How can a small protein grip an exposed stretch of β-sheet where greasy side chains lie among charged ones? This site, on a fibronectin type-III domain-containing protein, poses that problem: covering its hydrophobic surface also takes water away from nearby polar groups, which then need new partners.

The target sequence is: MDAPLNLTASEVNHRSALISWQPPIADIDNYMLTYKSADGNRKELILDAEDTWIRLEGLAETTEYTVRLQAARGLETSGIISMAFTTGNRLFATPQNCAQHLLNGESLNGVYTIYINRDANQGVQVYCDMTTDEGGWIVFQRRQNGLTDFSRKWNDYRVGFGNLEDEFWLGLDNIQKLSAQGRYELRIDMKDGQESVYANYDKFAIGDTRNLYKLRIGEYNGTAGDSLTYHQGRPFSTKDRDNDIAVTNCALSYKGAWWYKNCHRANLNGKYGESRHSQGINWYHWKGHEFSVPFVEMKMRPFNYRSISGKRRRSTPPE

The starting design, a 63-residue minibinder, is: MDEYIVVDGRRYYYVGNNYRYTRKDGWIYFYLYERGRLEEVVIIKDQPLEKAIRLFWQFLEIR

The two are predicted to dock like this:
């Protein structure tokens, strides 16, 4: 019987490779694929006759692998075809954000460790959204069920609270340190049943503790309407730390913690499921002050991270 | 006989004298140990154990 043809490796990164081939003309029962590095154990895959590719996983980085393939029908075998490939290094040894984890090949949503200023001693666990708008988002707030209390004091909002896999606030200190690493963009996803809207701001940072975590955002785009620009430049407030410009304590009155002014157009840390005016999870320009949004995620990533591998799209007419 | 050992919380079952197997992540892993050292791993898509063992023995006869 004839051997398989065109054994090739593609999509090679630091820990995986896609191996593909063309089947022989003869009828076969299965394939036997062998791969090995110089210092590693030989591994052998028995693959189905209809397979024409397999992704090898768990490979060592910066390592040459030899791949051999032959077809079989019972105890009868074809000749062996072989090739070699070499795995690369991780692009980022100490990822500073979820985008760098994504560029290293981590594509699943979930909890990752990131390192502020590439400092291995400043590891922070965050939830990464690797799928929304090509991914790479650090999620710093989520609302979805009301099981976590968001009517917290200043210190809780400073250090963070909740569960990264459910409802949480990452903490103002972490948000400040992360957003100070470079130019970040902000995304807010909101859902009500099958309706989904979003707001994007092309700049996002907050001031440090001395500036009371003052909000700094760029230009709006999205489908939700702009309910956050009203809050531009405001300090953060909690029920025990009133930094608003109202005669009343906005955080105490509206059961939340936010960059209150007099008082809000957005109240995403408000009381879950509350329909009383301005006390719920409100985004005024979408559903007003009497509708509590049942799902919210606030998230950030490097601005134009997708165009680091290519040119940024221009916002002016082409030359 | 369903003789096994536990390594790092995972059960490994014996197949003959020098071979062990375990299941994980949709695959069946057959391990060859010689003189206390792991020499070879044969990996087969998860399927009924009798069929997988038959494929494993056929592979050993071929190699």
């Amino acid at each position: 019987m004839d051997a398989p043809l065109n054994l090739t490796a593609s999509e090679v990164n630091h820990r995986s490779a896609l191996i593909s081939w063309q089947p022989p003309i003869a009828d076969i029962d299965n394939y036997m694929l062998t791969y090995k590095s110089a210092d590693g154990n030989r591994k052998e895959l028995i693959l189905d006759a209809e397979d024409t590719w397999i992704r090898l996983e768990g490979l060592a980085e910066t390592t040459e692998y030899t791949v051999r393939l032959q077809a079989a029908r019972g105890l009868e075998t074809s000749g062996i075809i072989s090739m070699a490939f070499t795995t690369g290094n991780r692009l980022f040894a100490t990822p500073q954000n979820c985008a760098q984890h994504l560029l290293n090949g981590e594509s699943l949503n979930g909890v990752y460790t990131i390192y502020i200023n590439r400092d291995a001693n400043q590891g922070v666990q965050v939830y990464c959204d690797m799928t929304t708008d090509e991914g790479g988002w650090i999620v710093f707030q989520r609302r979805q069920n009301g099981l976590t209390d968001f009517s917290r004091k200043w210190n809780d909002y400073r250090v963070g609270f909740g569960n990264l896999e459910d409802e949480f606030w990452l903490g103002l200190d972490n948000i400040q340190k992360l957003s100070a690493q470079g130019r970040y963009e902000l995304r807010i996803d909101m859902k009500d049943g099958q309706e989904s809207v979003y707001a994007n701001y092309d700049k996002f940072a907050i001031g440090d503790t001395r500036n009371l975590y003052k909000l700094r955002i760029g230009e709006y785009n999205g489908t939700a309407g702009d309910s956050l620009t009203y809050h531009q430049g405001r300090p953060f407030s909690t029920k025990d730390r009133d930094n608003d410009i109202a005669v009343t304590n906005c955080a105490l009155s509206y059961k939340g913690a936010w960059w209150y002014k007099n008082c809000h157009r957005a109240n995403l840390n408000g009381k879950y499921g509350e329909s009383r005016h301005s006390q719920g999870i409100n985004w005024y320009h979408w559903k007003g002050h009497e509708f509590s949004v049942p799902f919210v995620e606030m998230k950030m990533r490097p601005f134009n991270y997708r165009s680091i591998s290519g040119k940024r799209r221009r916002s002016t007419p082409p030359e | 006989m369903d003789e096994y050992i536990v390594v790092d919380g995972r059960r490994y079952y014996y197949v003959g004298n020098n071979y062990r197997y375990t299941r994980k992540d949709g695959w069946i892993y057959f391990y060859l140990y010689e003189r206390g050292r792991l020499e070879e791993v044969v990996i087969i898509k998860d399927q009924p154990l009798e069929k997988a063992i038959r494929l494993f023995w056929q592979f050993l006869e071929i190699r």

All structures and binding effects here are computed, and only experiments could confirm them. In the starting model, the binder's fifth strand pairs with a target strand through backbone hydrogen bonds, and its helix lies alongside. Each design adds one mutation to the running best, and the mutation is carried forward only if it improves predicted binding.

## Q58R

Binder Q58, in the helix, rests against target L75. Which binds more strongly, Q58R or the starting design?

The variant is predicted to be stronger and becomes the running best. R58 forms a salt bridge with target D29 and a hydrogen bond to N30, and lies against G74 and L75. Binder W27 also picks up target L45. The longer, charged side chain probably helps by reaching polar partners that glutamine does not engage.

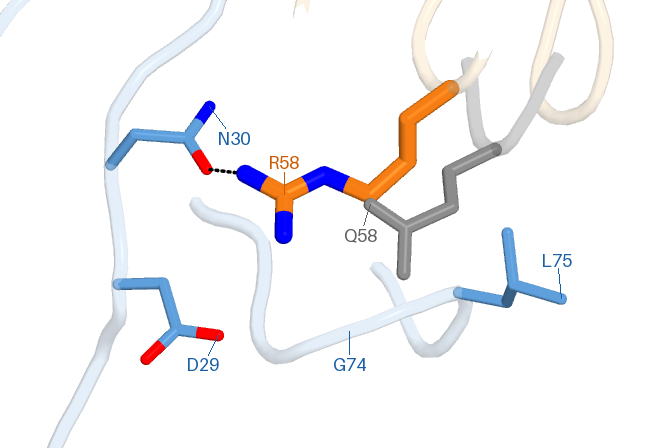
Q58R beside target D29, N30, G74 and L75, with the old side chain in gray, the new one in orange and target residues in blue. Each close-up shows one of several predicted models, with close polar atoms joined by dashes; the discussion ignores those that don't recur across predictions.

## R58H

Binder R58 now touches target D29, N30, G74 and L75. Should I expect R58H to boost binding?

Yes, a boost is predicted, and H58 is carried forward. Histidine gives up the arginine's contacts and hydrogen-bonds to the backbone of target G74. Binder R63 gains a salt bridge with target E44, while binder F59 trades target E44 for N30. A compact ring may let the helix settle more favorably, outweighing the lost charge pair.

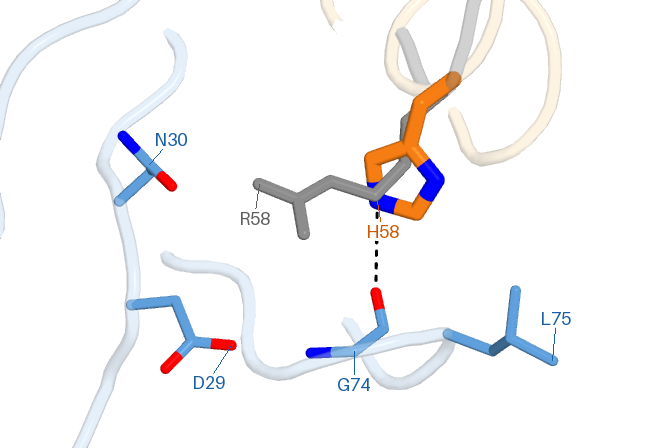
R58H with target D29, N30, G74 and L75.

## R20Y

Binder R20, in the third strand, has no lasting contact with the target. Would R20Y be a step backward?

No, it is a large predicted step forward, and Y20 joins H58 in the running best. Tyrosine makes no lasting contact either, but the binder shifts on the target. Binder E40 gains a salt bridge with target K43, and binder V42 settles against target E44 and L45. Binder W27, L38 and E40 lose their packing against target L45, N41 and R42, respectively. The effect is presumably indirect, since contacts at position 20 cannot explain it.

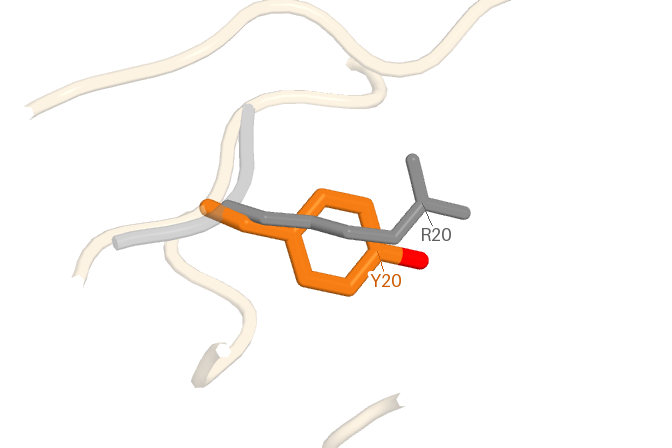
R20Y, with the old binder laid onto the new pose and no target residue near enough to draw.

## I44F

Binder I44, in the fifth strand, sits against target I46. Does I44F impair binding?

Yes, predicted binding is severely impaired, and the variant has no reliable placement on the target. Both side chains are hydrophobic, so shape is the likelier problem. A broad aromatic ring may not fit where a β-branched side chain, one that forks close to the backbone, does.

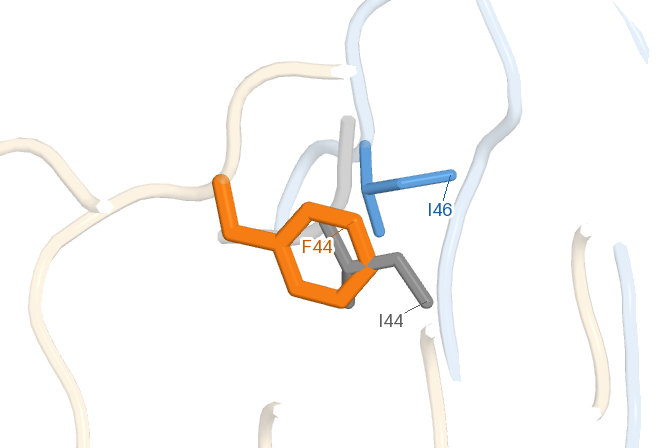
I44F next to target I46.

## V42I

Binder V42, also in the fifth strand, nestles against target E44, L45 and I46. How does V42I rank against the running best?

The running best is predicted to bind far more strongly. I42 keeps only target I46. Binder L55, F59 and E61 lose their contacts with target I46, E44 and L75, respectively. Gains elsewhere, including a hydrogen bond from binder H58 to the backbone of target G74, do not compensate. The space seems so tight that one extra carbon disturbs both strand and helix.

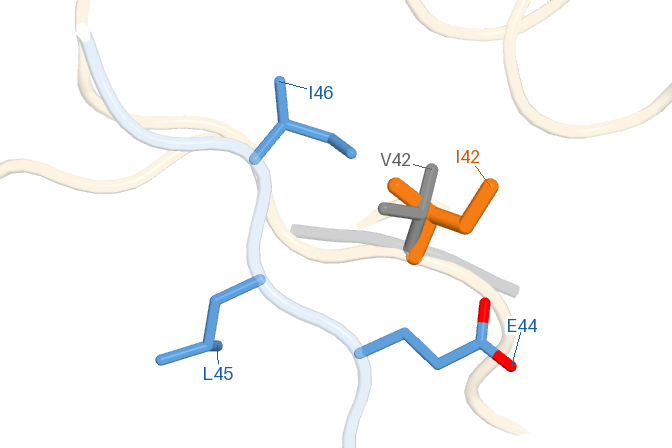
V42I with target E44, L45 and I46.

## Q47M

Binder Q47, in a loop, only grazes target D48. Should I expect Q47M to boost binding?

No, expect essentially no change, so Q47 stays. Methionine brushes target D48 just as lightly. Binder L55 gains contact with target N30, and binder K45 loses its salt bridge with target D48. This peripheral position probably offers a hydrophobic side chain little to cover.

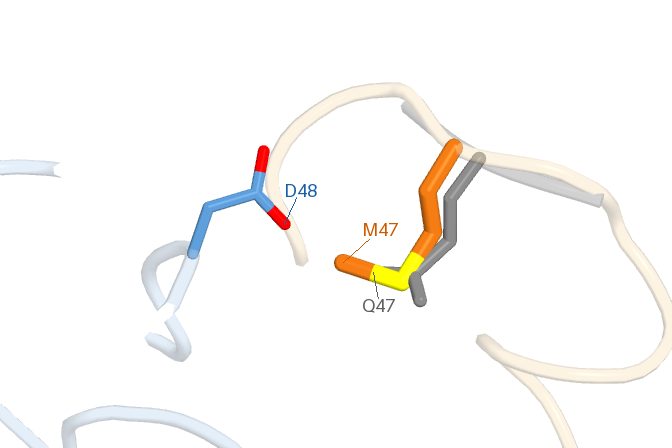
Q47M near target D48.

## E61K

Binder E61, in the helix, leans on target L75. Would reversing its charge with E61K be a step backward?

No, the prediction is more like standing still, and E61 is kept. Lysine leans on target L75 too. The contact probably uses the carbon stem that both side chains share, leaving the charge at the tip unimportant.

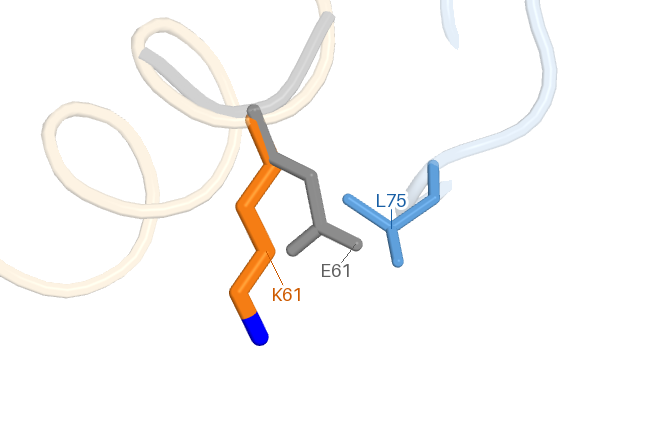
E61K beside target L75.

## R63L

Binder R63, in the loop ending the chain, forms a salt bridge with target E44 and a hydrogen bond to target Q70. Does R63L impair binding?

Yes, modelled binding is impaired. L63 finds no stable partner on the target. Leucine has neither a charge nor a side-chain hydrogen-bond donor, so the loss of those polar links is the likely cost.

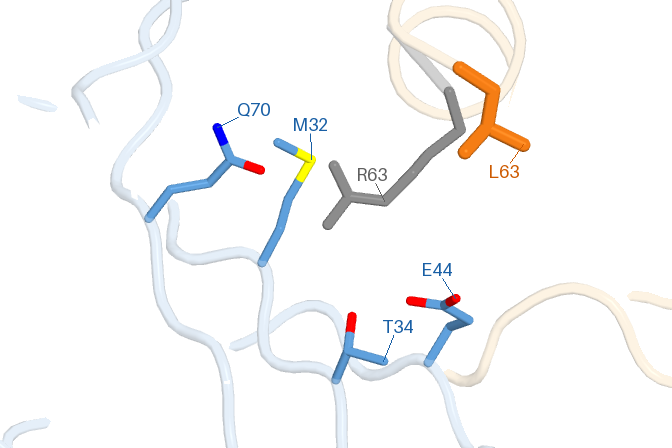
R63L with target M32, T34, E44 and Q70.

## E40W

Binder E40, in the fifth strand, pairs its negative charge with target K43. Which binds more strongly, E40W or the running best?

The running best does, by a wide predicted margin. The variant settles into no trustworthy arrangement with the target. Tryptophan removes the charge and adds considerable bulk. Either could unsettle the strand, and this design cannot separate the two.

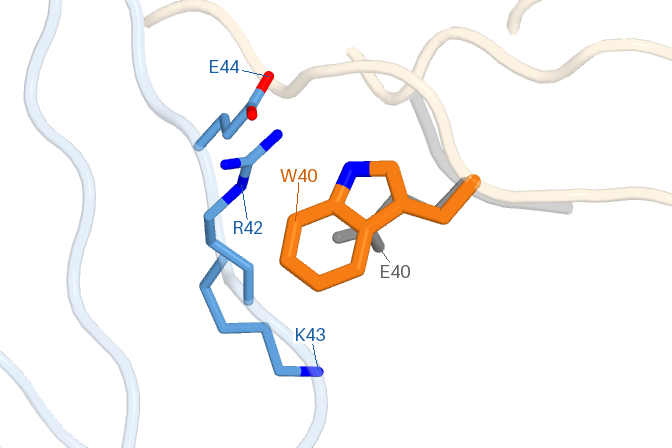
E40W with target R42, K43 and E44.

## R63P

Binder R63 links the end of the chain to target E44 and Q70. Should I expect a boost from R63P?

No, expect a decline. P63 holds no consistent contact with the target, and binder K45 loses its salt bridge with target D48. Proline restricts the backbone, but leucine's similar result suggests that losing arginine's interactions is explanation enough.

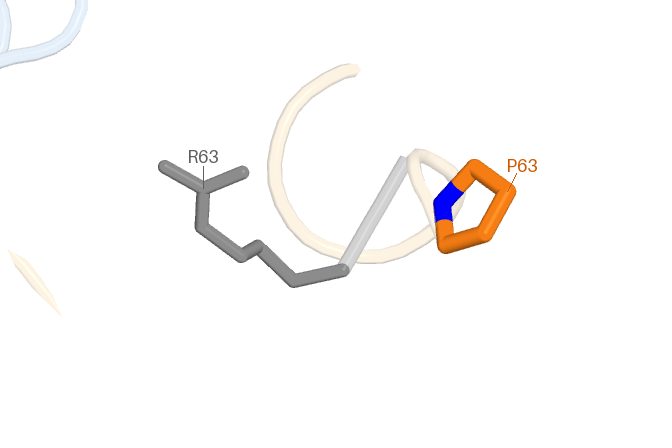
R63P, with the old binder laid onto the new pose and no target residue close enough to show.

## V42H

Binder V42 lies against target E44, L45 and I46 along the paired strands. Would V42H be a step backward?

Yes, predicted binding worsens sharply, and no dependable bound structure emerges. Histidine is both larger and more polar than valine. Since hydrophobic isoleucine also fares badly here, excess size is the simplest shared explanation.

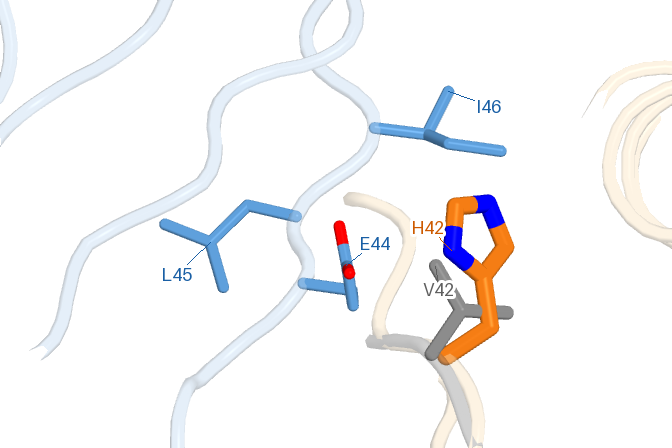
V42H laid onto the earlier design's pose, with target E44, L45 and I46.

## I44V

Binder I44 meets target I46 from the fifth strand. Does trimming it with I44V impair binding?

No, predicted binding is left intact, though without a gain I44 stays. Valine still touches target I46, while binder L55 picks up target N30 and binder F59 picks up target M32. Together with I44F, this suggests that the position accepts a modest β-branched side chain but lacks room for a ring.

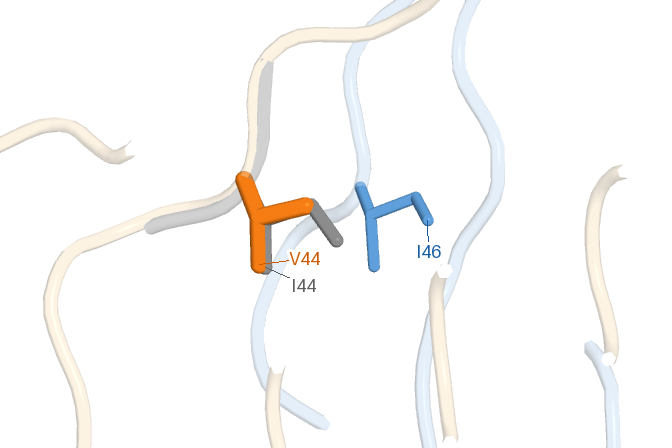
I44V next to target I46.

## V41A

In the running best, binder V41 in the fifth strand makes only glancing contact with target E44. How does V41A compare with that design?

The running best is computed to bind far more strongly, and the variant cannot be placed on the target with any certainty. So faint a contact does not explain so large a loss. Valine favors β-strands much more than alanine does, so it may help hold the binder's pairing strand in shape.

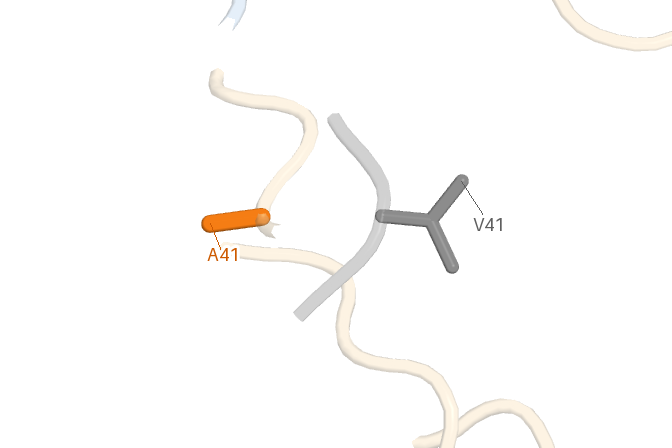
V41A, with no target residue near enough to draw.

## F59R

Binder F59, in the helix, lays its ring against target E44 and I46. Should I expect F59R to boost binding?

No, a decline is predicted. Arginine keeps both contacts and adds a salt bridge with target E44, but it also brings its positive charge near target R42. Binder V42, H58 and E61 lose their packing against target L45, G74 and L75, respectively. Repulsion and the loss of the ring's shape may together outweigh the new charge pair.

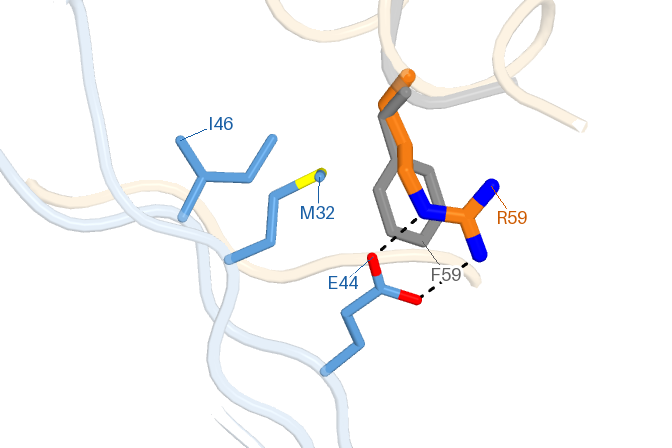
F59R with target M32, E44 and I46.

## R63E

Binder R63 offers a positive charge to target E44 and a hydrogen bond to target Q70. Would R63E be a step backward?

Yes, computed binding worsens. Both links disappear, and E63 sits near the like charge of target E44, although binder F59 gains contact with target M32. Leucine, proline and glutamate all fall short, which points to the missing arginine interactions more than to repulsion alone.

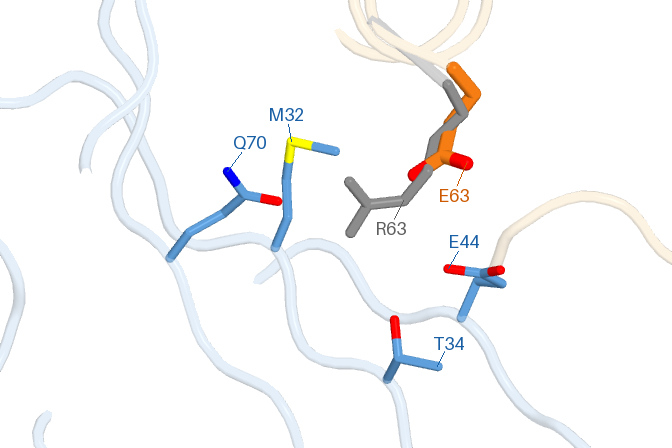
R63E with target M32, T34, E44 and Q70.

## E61Q

Binder E61 touches target L75 from the helix. Does removing its charge with E61Q impair binding?

No, binding is expected to stay about the same, and the running best is unchanged. Glutamine keeps the contact with target L75. Binder R63 gains target M32, while binder K45 loses its salt bridge with target D48. Negative, positive and neutral side chains fare alike, so charge appears to matter little here.

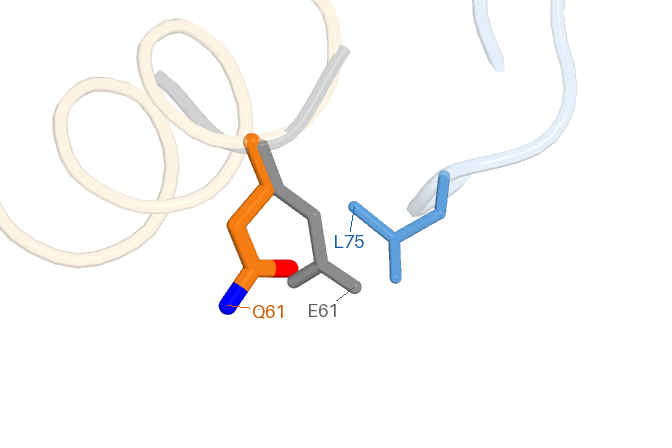
E61Q beside target L75.

## F59M

The ring of binder F59 covers target E44 and I46. Which binds more strongly, F59M or the running best?

The running best is predicted to be far stronger. Methionine touches only target I46. Binder H58 loses contact with target G74, and binder R63 loses its hydrogen bond to target Q70. Hydrophobicity alone seems insufficient. A broad, flat group spanning target E44 and I46 may brace the helix, which could explain why arginine, still touching both, costs less.

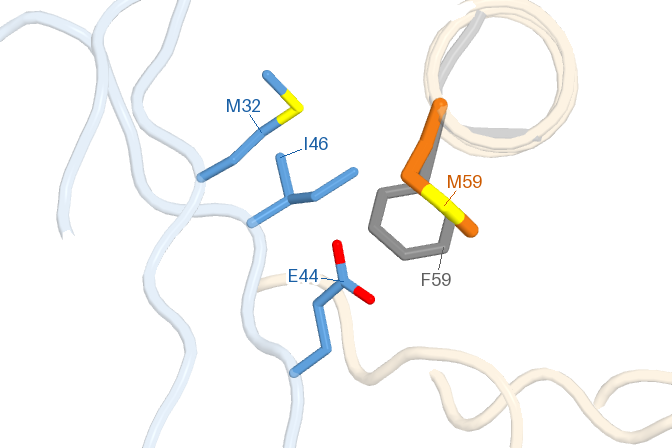
F59M with target M32, E44 and I46.

## Which design comes out best?

The best design carries R20Y and Q58H, the latter reached by way of arginine, and is predicted to bind far better than the start. Its interface is modelled with confidence.

Its sequence is: MDEYIVVDGRRYYYVGNNYYYTRKDGWIYFYLYERGRLEEVVIIKDQPLEKAIRLFWHFLEIR

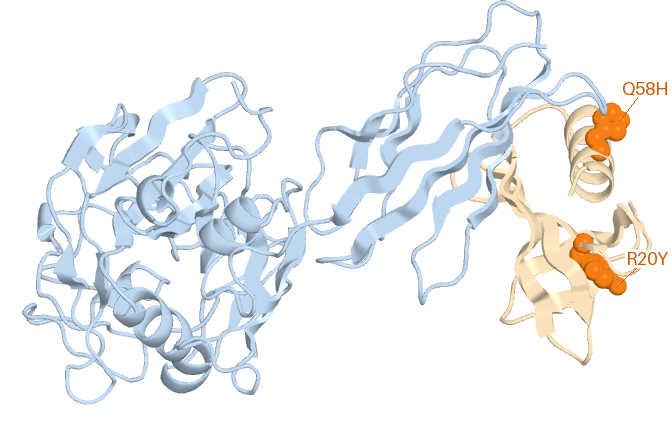
The whole final complex, with the target in pale blue, the binder in pale orange and the side chains changed by R20Y and Q58H as orange spheres.

## What does this target want from a binder?

The predictions favor a closely fitted strand, with the backbone of binder I43 and K45 hydrogen-bonded along the target strand at E44 and I46. On the binder, they favor valine at 41 and 42 and isoleucine or valine at 44. Charge pairs flank this stretch: binder E40 meets target K43, and binder K45 meets target D48 and D51, though the D48 link can lapse without evident cost. Nearby, binder W27 covers target L47 and I54.

On the binder's helix, the predictions favor phenylalanine at 59, over target E44 and I46, and histidine at 58, beside target G74 and L75. Binder L55 adds hydrophobic contact with target I46, as does binder I62 with target M32, L75 and T77, although neither is tested by mutation. Arginine is preferred at binder position 63, where it reaches target E44 and Q70. Tyrosine is favored at binder position 20 despite lying away from the interface, while positions 47 and 61 tolerate the changes tried.

The binder changes that the predictions advise against are extra bulk at 42 or 44, tryptophan in place of the charge at 40, alanine at 41, and the loss of either the ring at 59 or the arginine at 63.